# Reshaping an antibody against a CDGSH iron-sulfur protein

The antibody Fv studied here covered a mostly polar surface on a CDGSH iron-sulfur domain-containing protein from Sphingobacteriaceae. Its heavy chain lay over a long loop, while its light chain reached from that loop to the neighbouring strands. All structures and binding outcomes described here were computed, not measured.

Target: MATTKLTINNNGSVKIDGDFEIVDAQGNVYGLQGRTVVSICRCGLSANKPFCDGAHKGHFEHNAVAFDLPPKKV

Starting antibody: VH: QVQLQESGGGLVQPRGSLKLSCAASGFTFSDYQMNWVRQAPGKGLEWVARIDPKRLSYATYYADSVRDRFTISRDDSQSMLYLQMNNLKTEDTGIYYCVRPDYLLQVDYWGQGTTLTVSS VL: DIQLTQSPSSLAVSAGEKVTMNCKSSQNLFDTSDGEDILAWYRQKPGQSPKLLIYWASRRDSGVPDRFTGSGSGTDFTLTISSVQAEDLAVYYCKQDDTKWTFGGGTKLEIK

Structure prediction before any mutation:
Amino acid sequence: MATTKLTINNNGSVKIDGDFEIVDAQGNVYGLQGRTVVSICRCGLSANKPFCDGAHKGHFEHNAVAFDLPPKKV
Amino acid sequence: QVQLQESGGGLVQPRGSLKLSCAASGFTFSDYQMNWVRQAPGKGLEWVARIDPKRLSYATYYADSVRDRFTISRDDSQSMLYLQMNNLKTEDTGIYYCVRPDYLLQVDYWGQGTTLTVSS
Amino acid sequence: DIQLTQSPSSLAVSAGEKVTMNCKSSQNLFDTSDGEDILAWYRQKPGQSPKLLIYWASRRDSGVPDRFTGSGSGTDFTLTISSVQAEDLAVYYCKQDDTKWTFGGGTKLEIK
Repeated sequence: MATTKLTINNNGSVKIDGDFEIVDAQGNVYGLQGRTVVSICRCGLSANKPFCDGAHKGHFEHNAVAFDLPPKKV
Repeated sequence: QVQLQESGGGLVQPRGSLKLSCAASGFTFSDYQMNWVRQAPGKGLEWVARIDPKRLSYATYYADSVRDRFTISRDDSQSMLYLQMNNLKTEDTGIYYCVRPDYLLQVDYWGQGTTLTVSS
Repeated sequence: DIQLTQSPSSLAVSAGEKVTMNCKSSQNLFDTSDGEDILAWYRQKPGQSPKLLIYWASRRDSGVPDRFTGSGSGTDFTLTISSVQAEDLAVYYCKQDDTKWTFGGGTKLEIK
């Protein structure tokens, strides 16, 4: 069974791999043109937001190490 | 649709100078990193220089073989890429290509090349 | 600086044969910010500018026939043509695109 994976790259994008839709705040779907892998900008410098255009390289620092969110309150 | 056309090649004597141009069309030139790549006769490909778009401060990078002799520049208003080449050497002889990488599409767009010959 | 070493420098095969060529990098090409090995393969037919075949080590560019396969990771990469055709007469280059680009020396493919 295929699942959609979101990978948070160090100093880089969120890579989304799988079967998914991306929508704007009005619910309109971004055209992916058949792509099953896209990268979402985290650096804020892309000329093609929300999609990554490589501008993060040398301009964005984050060491992405997975952790547990705090427990919900009882 | 993306088109890159190099021009300005020719025959030059050693220690001479020449400026190459690349006219770009079919895309928003100011958004893209641009590169020059050359190929000596019967030899492989050699990257020469890179210039970043304005939003990345027009940063420039050069191969060691051309540093301090070549200057890459761009005119975003005219969609033109340039390579000023000074103190030319016979080993600079070759075809010079204008190249636009595209991170989103993961392709490179290449021009057809312009030929530089450096000989006495 | 990153060095790319291609082998063999040339080979000649009959149409329909399988060919394999290699590219070895002096440094690991896995880019953690992209999560990919940043290695491309280009084909340059006689008298033409280079054309992209494979990007990110293994992904075919649009319109590239299935007979072209890129494989490998890290420092060792391979381009395979499963059944060579006459139009595959060309020089094949690997490329890495760190801040400064590097090309391999090329592998010349001839058809007997």

Numbering runs sequentially along each chain. Antibody residues are labelled heavy or light, and unlabelled residues belong to the target. The template is the best design so far.

## Round 1

Our model estimated that heavy R55->M diminished binding. In CDR-H2, the arginine had formed a salt bridge with D53, hydrogen-bonded to the L45 backbone and rested against A47. The variant could not be placed reliably, but methionine can make neither polar interaction, which probably explains the loss.

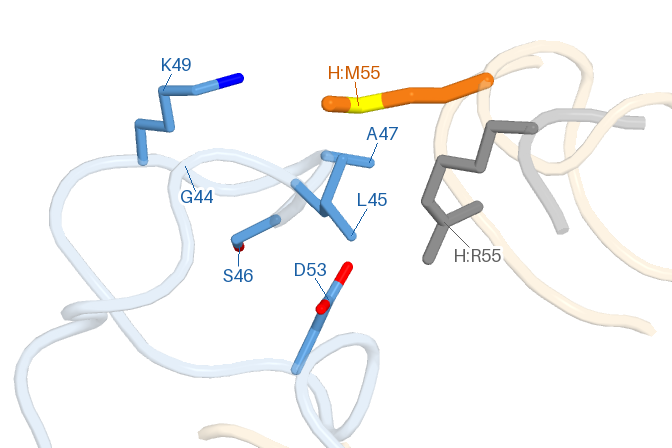
Heavy R55->M, with the old side chain gray, the new one orange and target residues, including L45, A47 and D53, blue. Each close-up shows one of several predicted models, with close polar atoms joined by dashes; the description keeps to bonds found in a majority of the models.

## Round 2

The light D34->W variant was expected to bind more tightly than the template. This CDR-L1 aspartate had bonded to K15, H56 and K57. Tryptophan instead spread across S39, C52, D53, G54 and H56, with its backbone bonding to N9. Burying more surface plausibly outweighed the lost salt bridge, and this became the template.

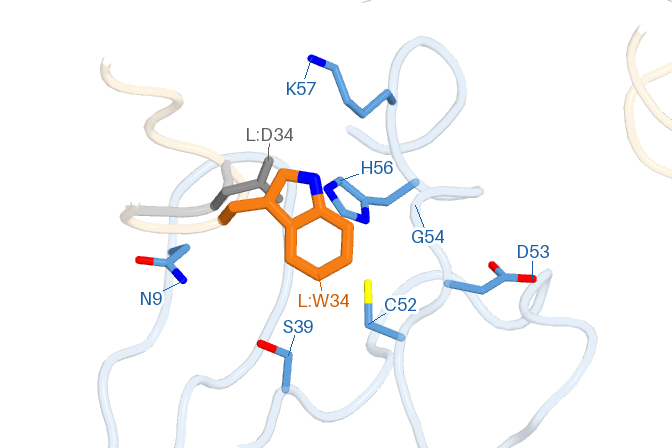
Light D34->W beside N9, S39, C52, H56 and K57.

## Round 3

Binding-wise, light E36->D was predicted to be neutral. The shorter acid kept the salt bridge to K15, suggesting that either length could reach the lysine. Heavy L104 lost contact with N48 at no evident cost. The template stayed.

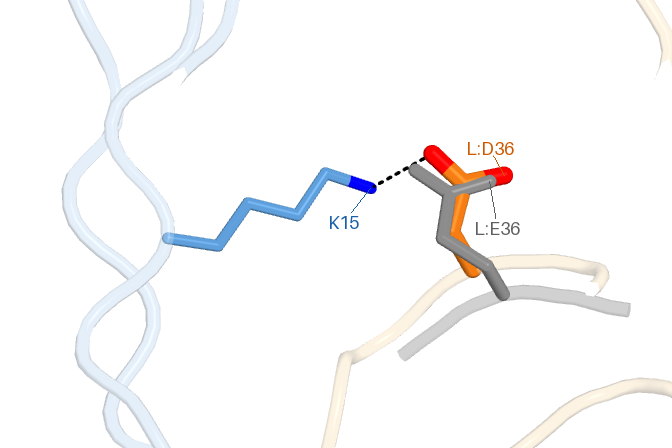
Light E36->D beside K15.

## Round 4

Our model estimated that light T32->S did not change binding. Both side chains only grazed N9 and N10, so threonine's extra methyl group apparently contributed little. Threonine remained.

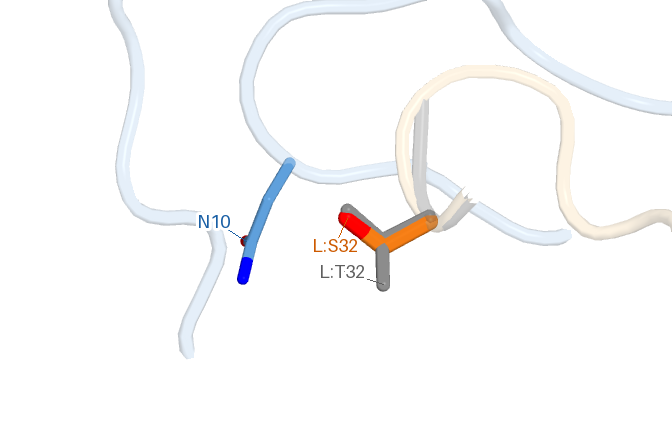
Light T32->S beside N10.

## Round 5

The light W34->D + G35->Y + E36->D + I38->G variant was expected to bind more tightly, and became the template. The restored light D34 bonded to H56 and K57, and light Y35 lay against N9 and N10. Light positions 35 and 36 released K15, while light 38 had no stable contact either way.

Elsewhere, heavy R50 and heavy D52 gained hydrogen bonds to the K57 backbone and H59, respectively, although light D31 lost its bridge to K57. The interface seems to have resettled, and no single change can take the credit.

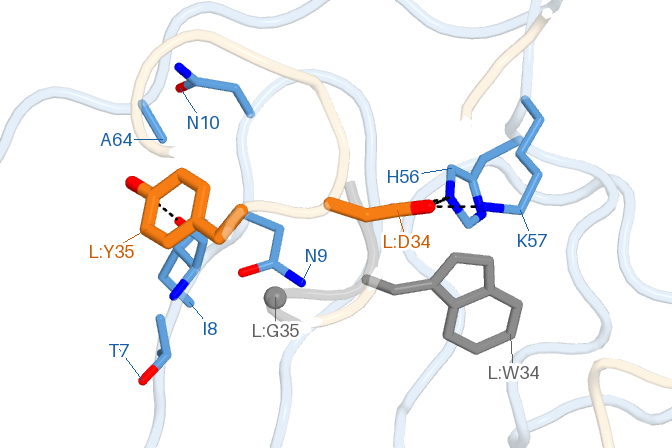
Light W34->D + G35->Y near N9, N10, H56 and K57.

## Round 6

In predicted binding, the heavy L104->F variant was unchanged. The CDR-H3 leucine had touched N48, and phenylalanine reached F51 and D53 as well. Extra contact does not always bring a benefit, and leucine stayed.

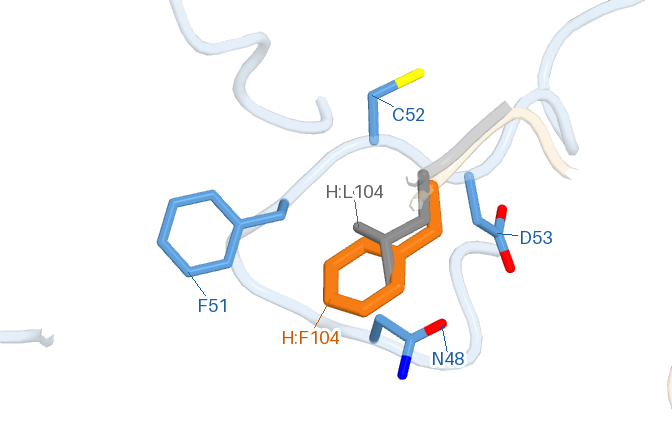
Heavy L104->F beside N48, F51 and D53.

## Round 7

Our model estimated that heavy R55->W + heavy L104->F + light Y35->S greatly diminished binding. No dependable pose emerged. Since the phenylalanine had been neutral alone, suspicion falls on losing the arginine's bridge to D53, the tyrosine's contact with N9 and N10, or both.

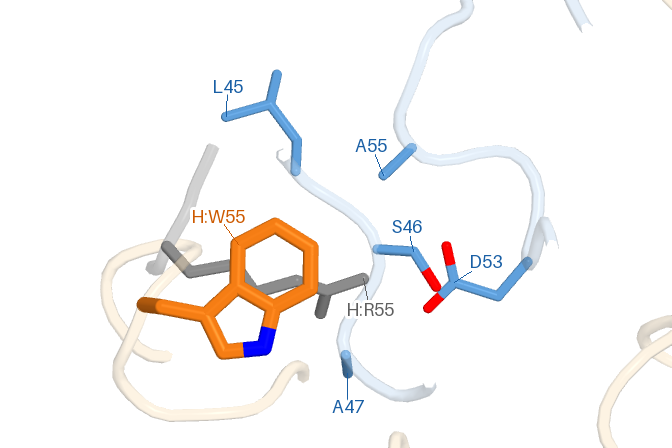
Heavy R55->W near L45, A47 and D53.

## Round 8

The heavy P53->T + heavy Y103->E + heavy L104->F + light S33->L variant was expected to bind less tightly than the template. Glutamate kept the tyrosine's neighbours and added a salt bridge to K57, and phenylalanine again reached F51 and D53. Light 33 left N11, while heavy 53 stayed out of contact.

However, heavy R55 lost its bridge to D53, and light D34 its bridge to K57. An acid placed beside D53 may have disturbed more pairing than it supplied.

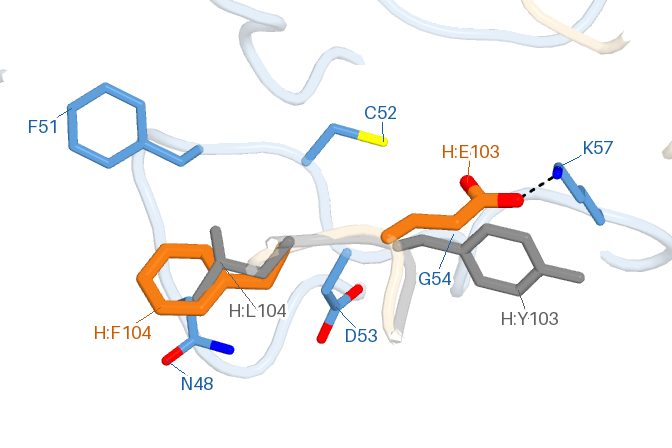
Heavy Y103->E + L104->F near N48, F51, D53 and K57.

## Round 9

Binding-wise, the heavy D108->F + light S33->K + light A57->T variant was predicted to be improved, and became the template. None of the new residues held a steady target contact. Light 33 left N11, light D34 released H56 and K57, and light Y35 eased away from N9. These contacts do not explain the gain.

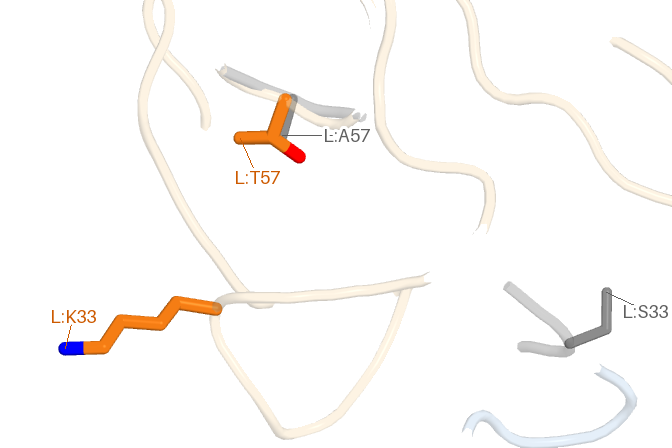
Light S33->K + A57->T, with the old binder laid onto the new pose and no target residue close enough to draw.

## Round 10

Our model estimated that light T32->Q + D37->E + D97->T diminished binding. Light 32 remained peripheral, and light E37 preserved a salt bridge to K57. In CDR-L3, however, threonine gave up both the salt bridge and the backbone hydrogen bond that light D97 had made to K57, the likeliest cause.

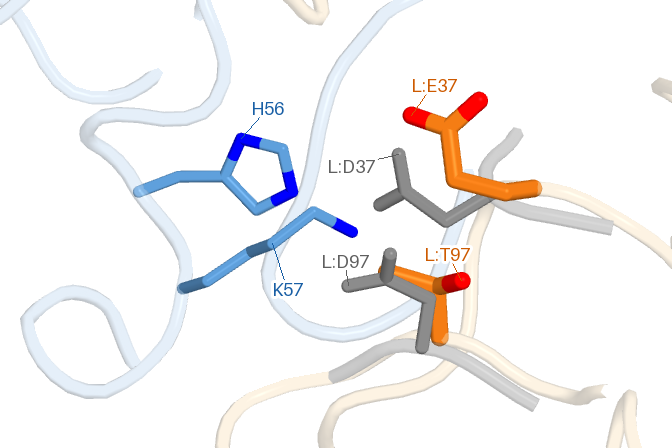
Light D37->E + D97->T beside H56 and K57.

## Round 11

The light Y35->G + D36->K + T57->A variant was expected to bind far less tightly. In this template, light D36 hydrogen-bonded to N9, S13 and K15, whereas the other two positions had little or no contact. Lysine lost that whole network, perhaps repelled by K15. Light D34 regained H56 and K57, evidently without compensating.

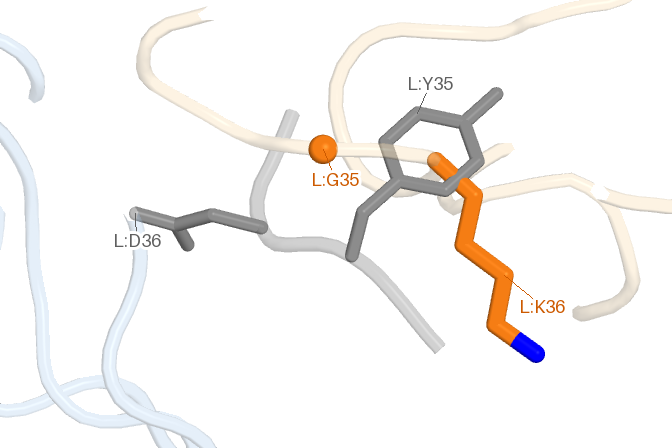
Light D36->K + Y35->G, with the old binder laid onto the new pose and no target residue near enough to show.

## Round 12

Predicted binding was impaired for heavy L56->S + light F30->K + light Y35->S + light T99->V. The leucine had covered L45, A55 and H59, but serine reached only H59. Light 30 lost its packing against N9, light 35 stayed marginal, and valine lacked the hydroxyl to bond with the G58 backbone. Light D97 also lost its bridge to K57. Any of these losses could have contributed.

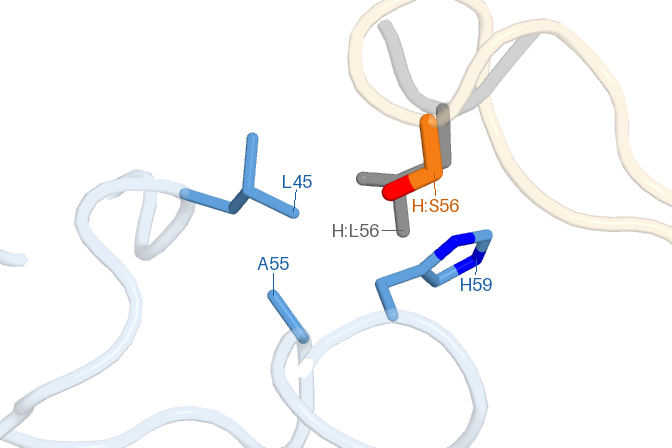
Heavy L56->S beside L45, A55 and H59.

## Round 13

Our model estimated that light T32->S + D36->S + D37->Q + D97->W sharply diminished binding. Light S36 merely leaned on N9, without the aspartate's hydrogen bonds. Light Q37 and light W97 still touched K57 but could not pair with its charge. Light T32->S had been neutral earlier, so removing the acids probably did the damage.

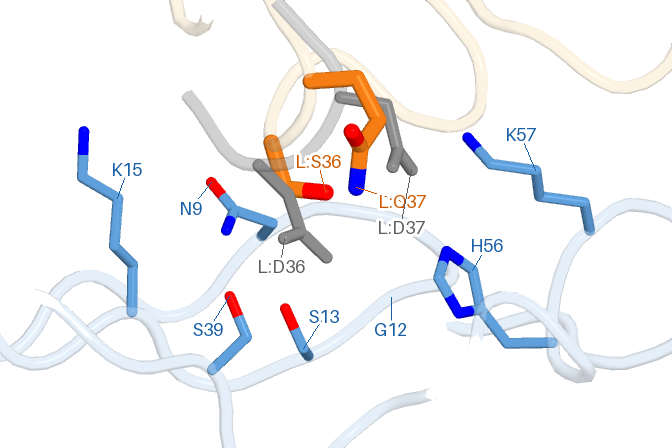
Light D36->S + D37->Q near N9, S13, K15 and K57.

## Round 14

The heavy R55->Q + A59->V + L105->F variant was expected to bind less tightly than the template. Glutamine hydrogen-bonded to the L45 backbone but lost A47 and the D53 salt bridge. Valine settled against H59, and heavy 105 still only brushed R35. A neutral hydrogen-bond donor seemed a poor substitute for arginine.

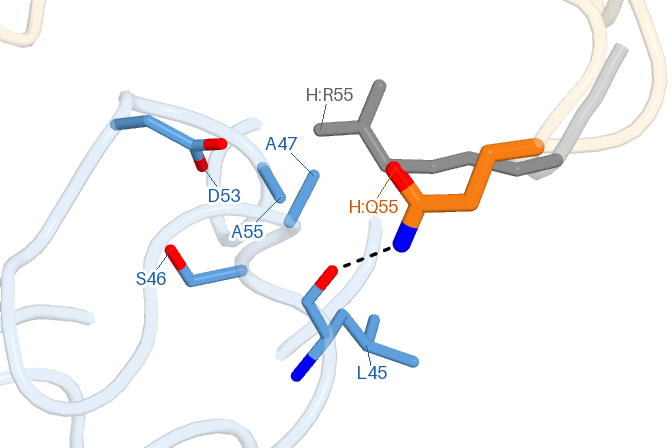
Heavy R55->Q beside L45, A47 and D53.

## Round 15

Binding-wise, the light F30->H + D37->M + D98->Q variant was modelled as impaired. Histidine traded contact with N9 for a hydrogen bond to N10, and light 98 stayed at the fringe of K57. Methionine abandoned the salt bridge from light 37 to K57, plausibly the main cost.

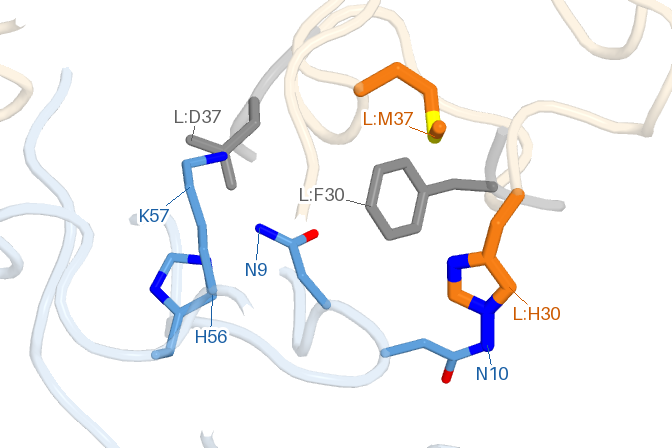
Light F30->H + D37->M near N9, N10 and K57.

## Round 16

Our model estimated that light F30->N + R59->I + D98->E left binding about the same, so the template stayed. Light 30 left N9, and light 59 loosened its contact with V37. Light E98 formed a salt bridge to K57 as light D97 lost its own, suggesting that one acid could stand in for its neighbour.

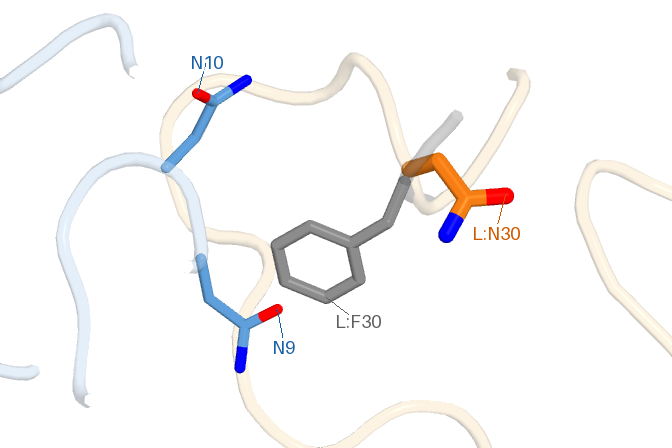
Light F30->N beside N9 and N10.

## Round 17

The heavy R55->W + light D34->Q + light Y35->W variant was expected to bind less tightly. Heavy W55 lay against A47 and A55 but offered D53 no charge. Glutamine lost the salt bridge that light D34 now made with K5, and light W35 found no lasting partner. Aromatic bulk apparently could not replace these charge pairs.

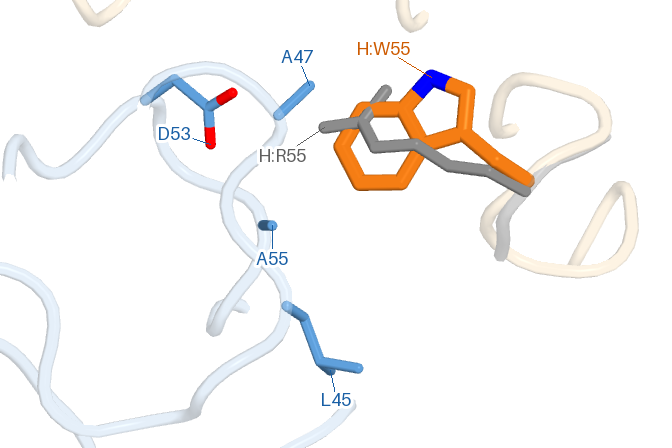
Heavy R55->W beside A47, D53 and A55.

## Round 18

Predicted binding was severely impaired for heavy R55->G + heavy L104->R + light D36->E. Glycine lost A47 and D53, and heavy R104 touched N48 and D53 without restoring the salt bridge. Light E36 retained only a hydrogen bond to S13, suggesting that glutamate was too long for the aspartate's network.

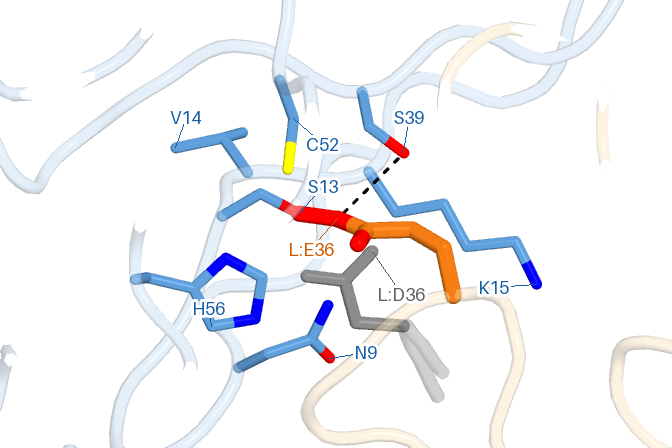
Light D36->E near N9, S13 and K15.

## The resulting antibody

The best design was the template from round 9: VH: QVQLQESGGGLVQPRGSLKLSCAASGFTFSDYQMNWVRQAPGKGLEWVARIDPKRLSYATYYADSVRDRFTISRDDSQSMLYLQMNNLKTEDTGIYYCVRPDYLLQVFYWGQGTTLTVSS VL: DIQLTQSPSSLAVSAGEKVTMNCKSSQNLFDTKDYDDGLAWYRQKPGQSPKLLIYWTSRRDSGVPDRFTGSGSGTDFTLTISSVQAEDLAVYYCKQDDTKWTFGGGTKLEIK

It carried heavy D108->F and light S33->K + G35->Y + E36->D + I38->G + A57->T. It was predicted to bind far better than the starting antibody, with moderate confidence in the modelled interface.

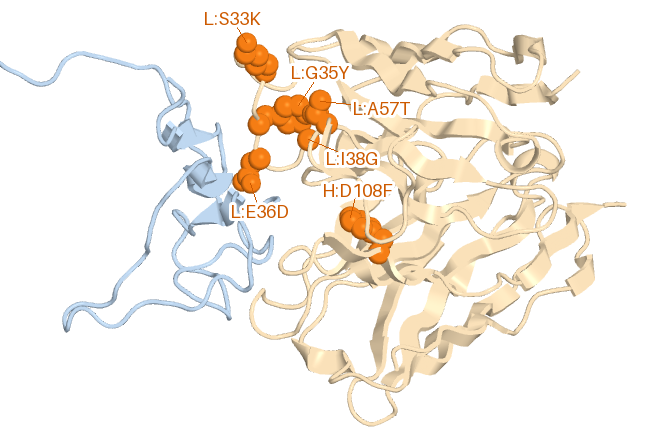
The final complex, with the target pale blue, the binder pale orange and side chains that differ from the start as orange spheres.

## What this target wants

On the heavy chain, the predictions favor arginine at 55, facing D53. Every variant lacking it fared worse, although only methionine was tested alone. They also support a leucine-sized hydrophobe at heavy 56, across L45, A55 and H59, while heavy 104 accepted leucine or phenylalanine. Heavy R50 and heavy D52 supplied hydrogen bonds but were never varied.

On the light chain, the predictions favor a short acid at 36 for N9, S13 and K15, and acids around K57, supplied by light 37 and light 97 or perhaps light 98. A hydroxyl at light 99 may help by bonding to G58. These preferences are inferred from combined changes, and light 30 and 32 appeared more forgiving.

The predictions argue against stripping those charges, lengthening or reversing the acid at light 36, or counting on extra contact to repay a lost salt bridge to D53.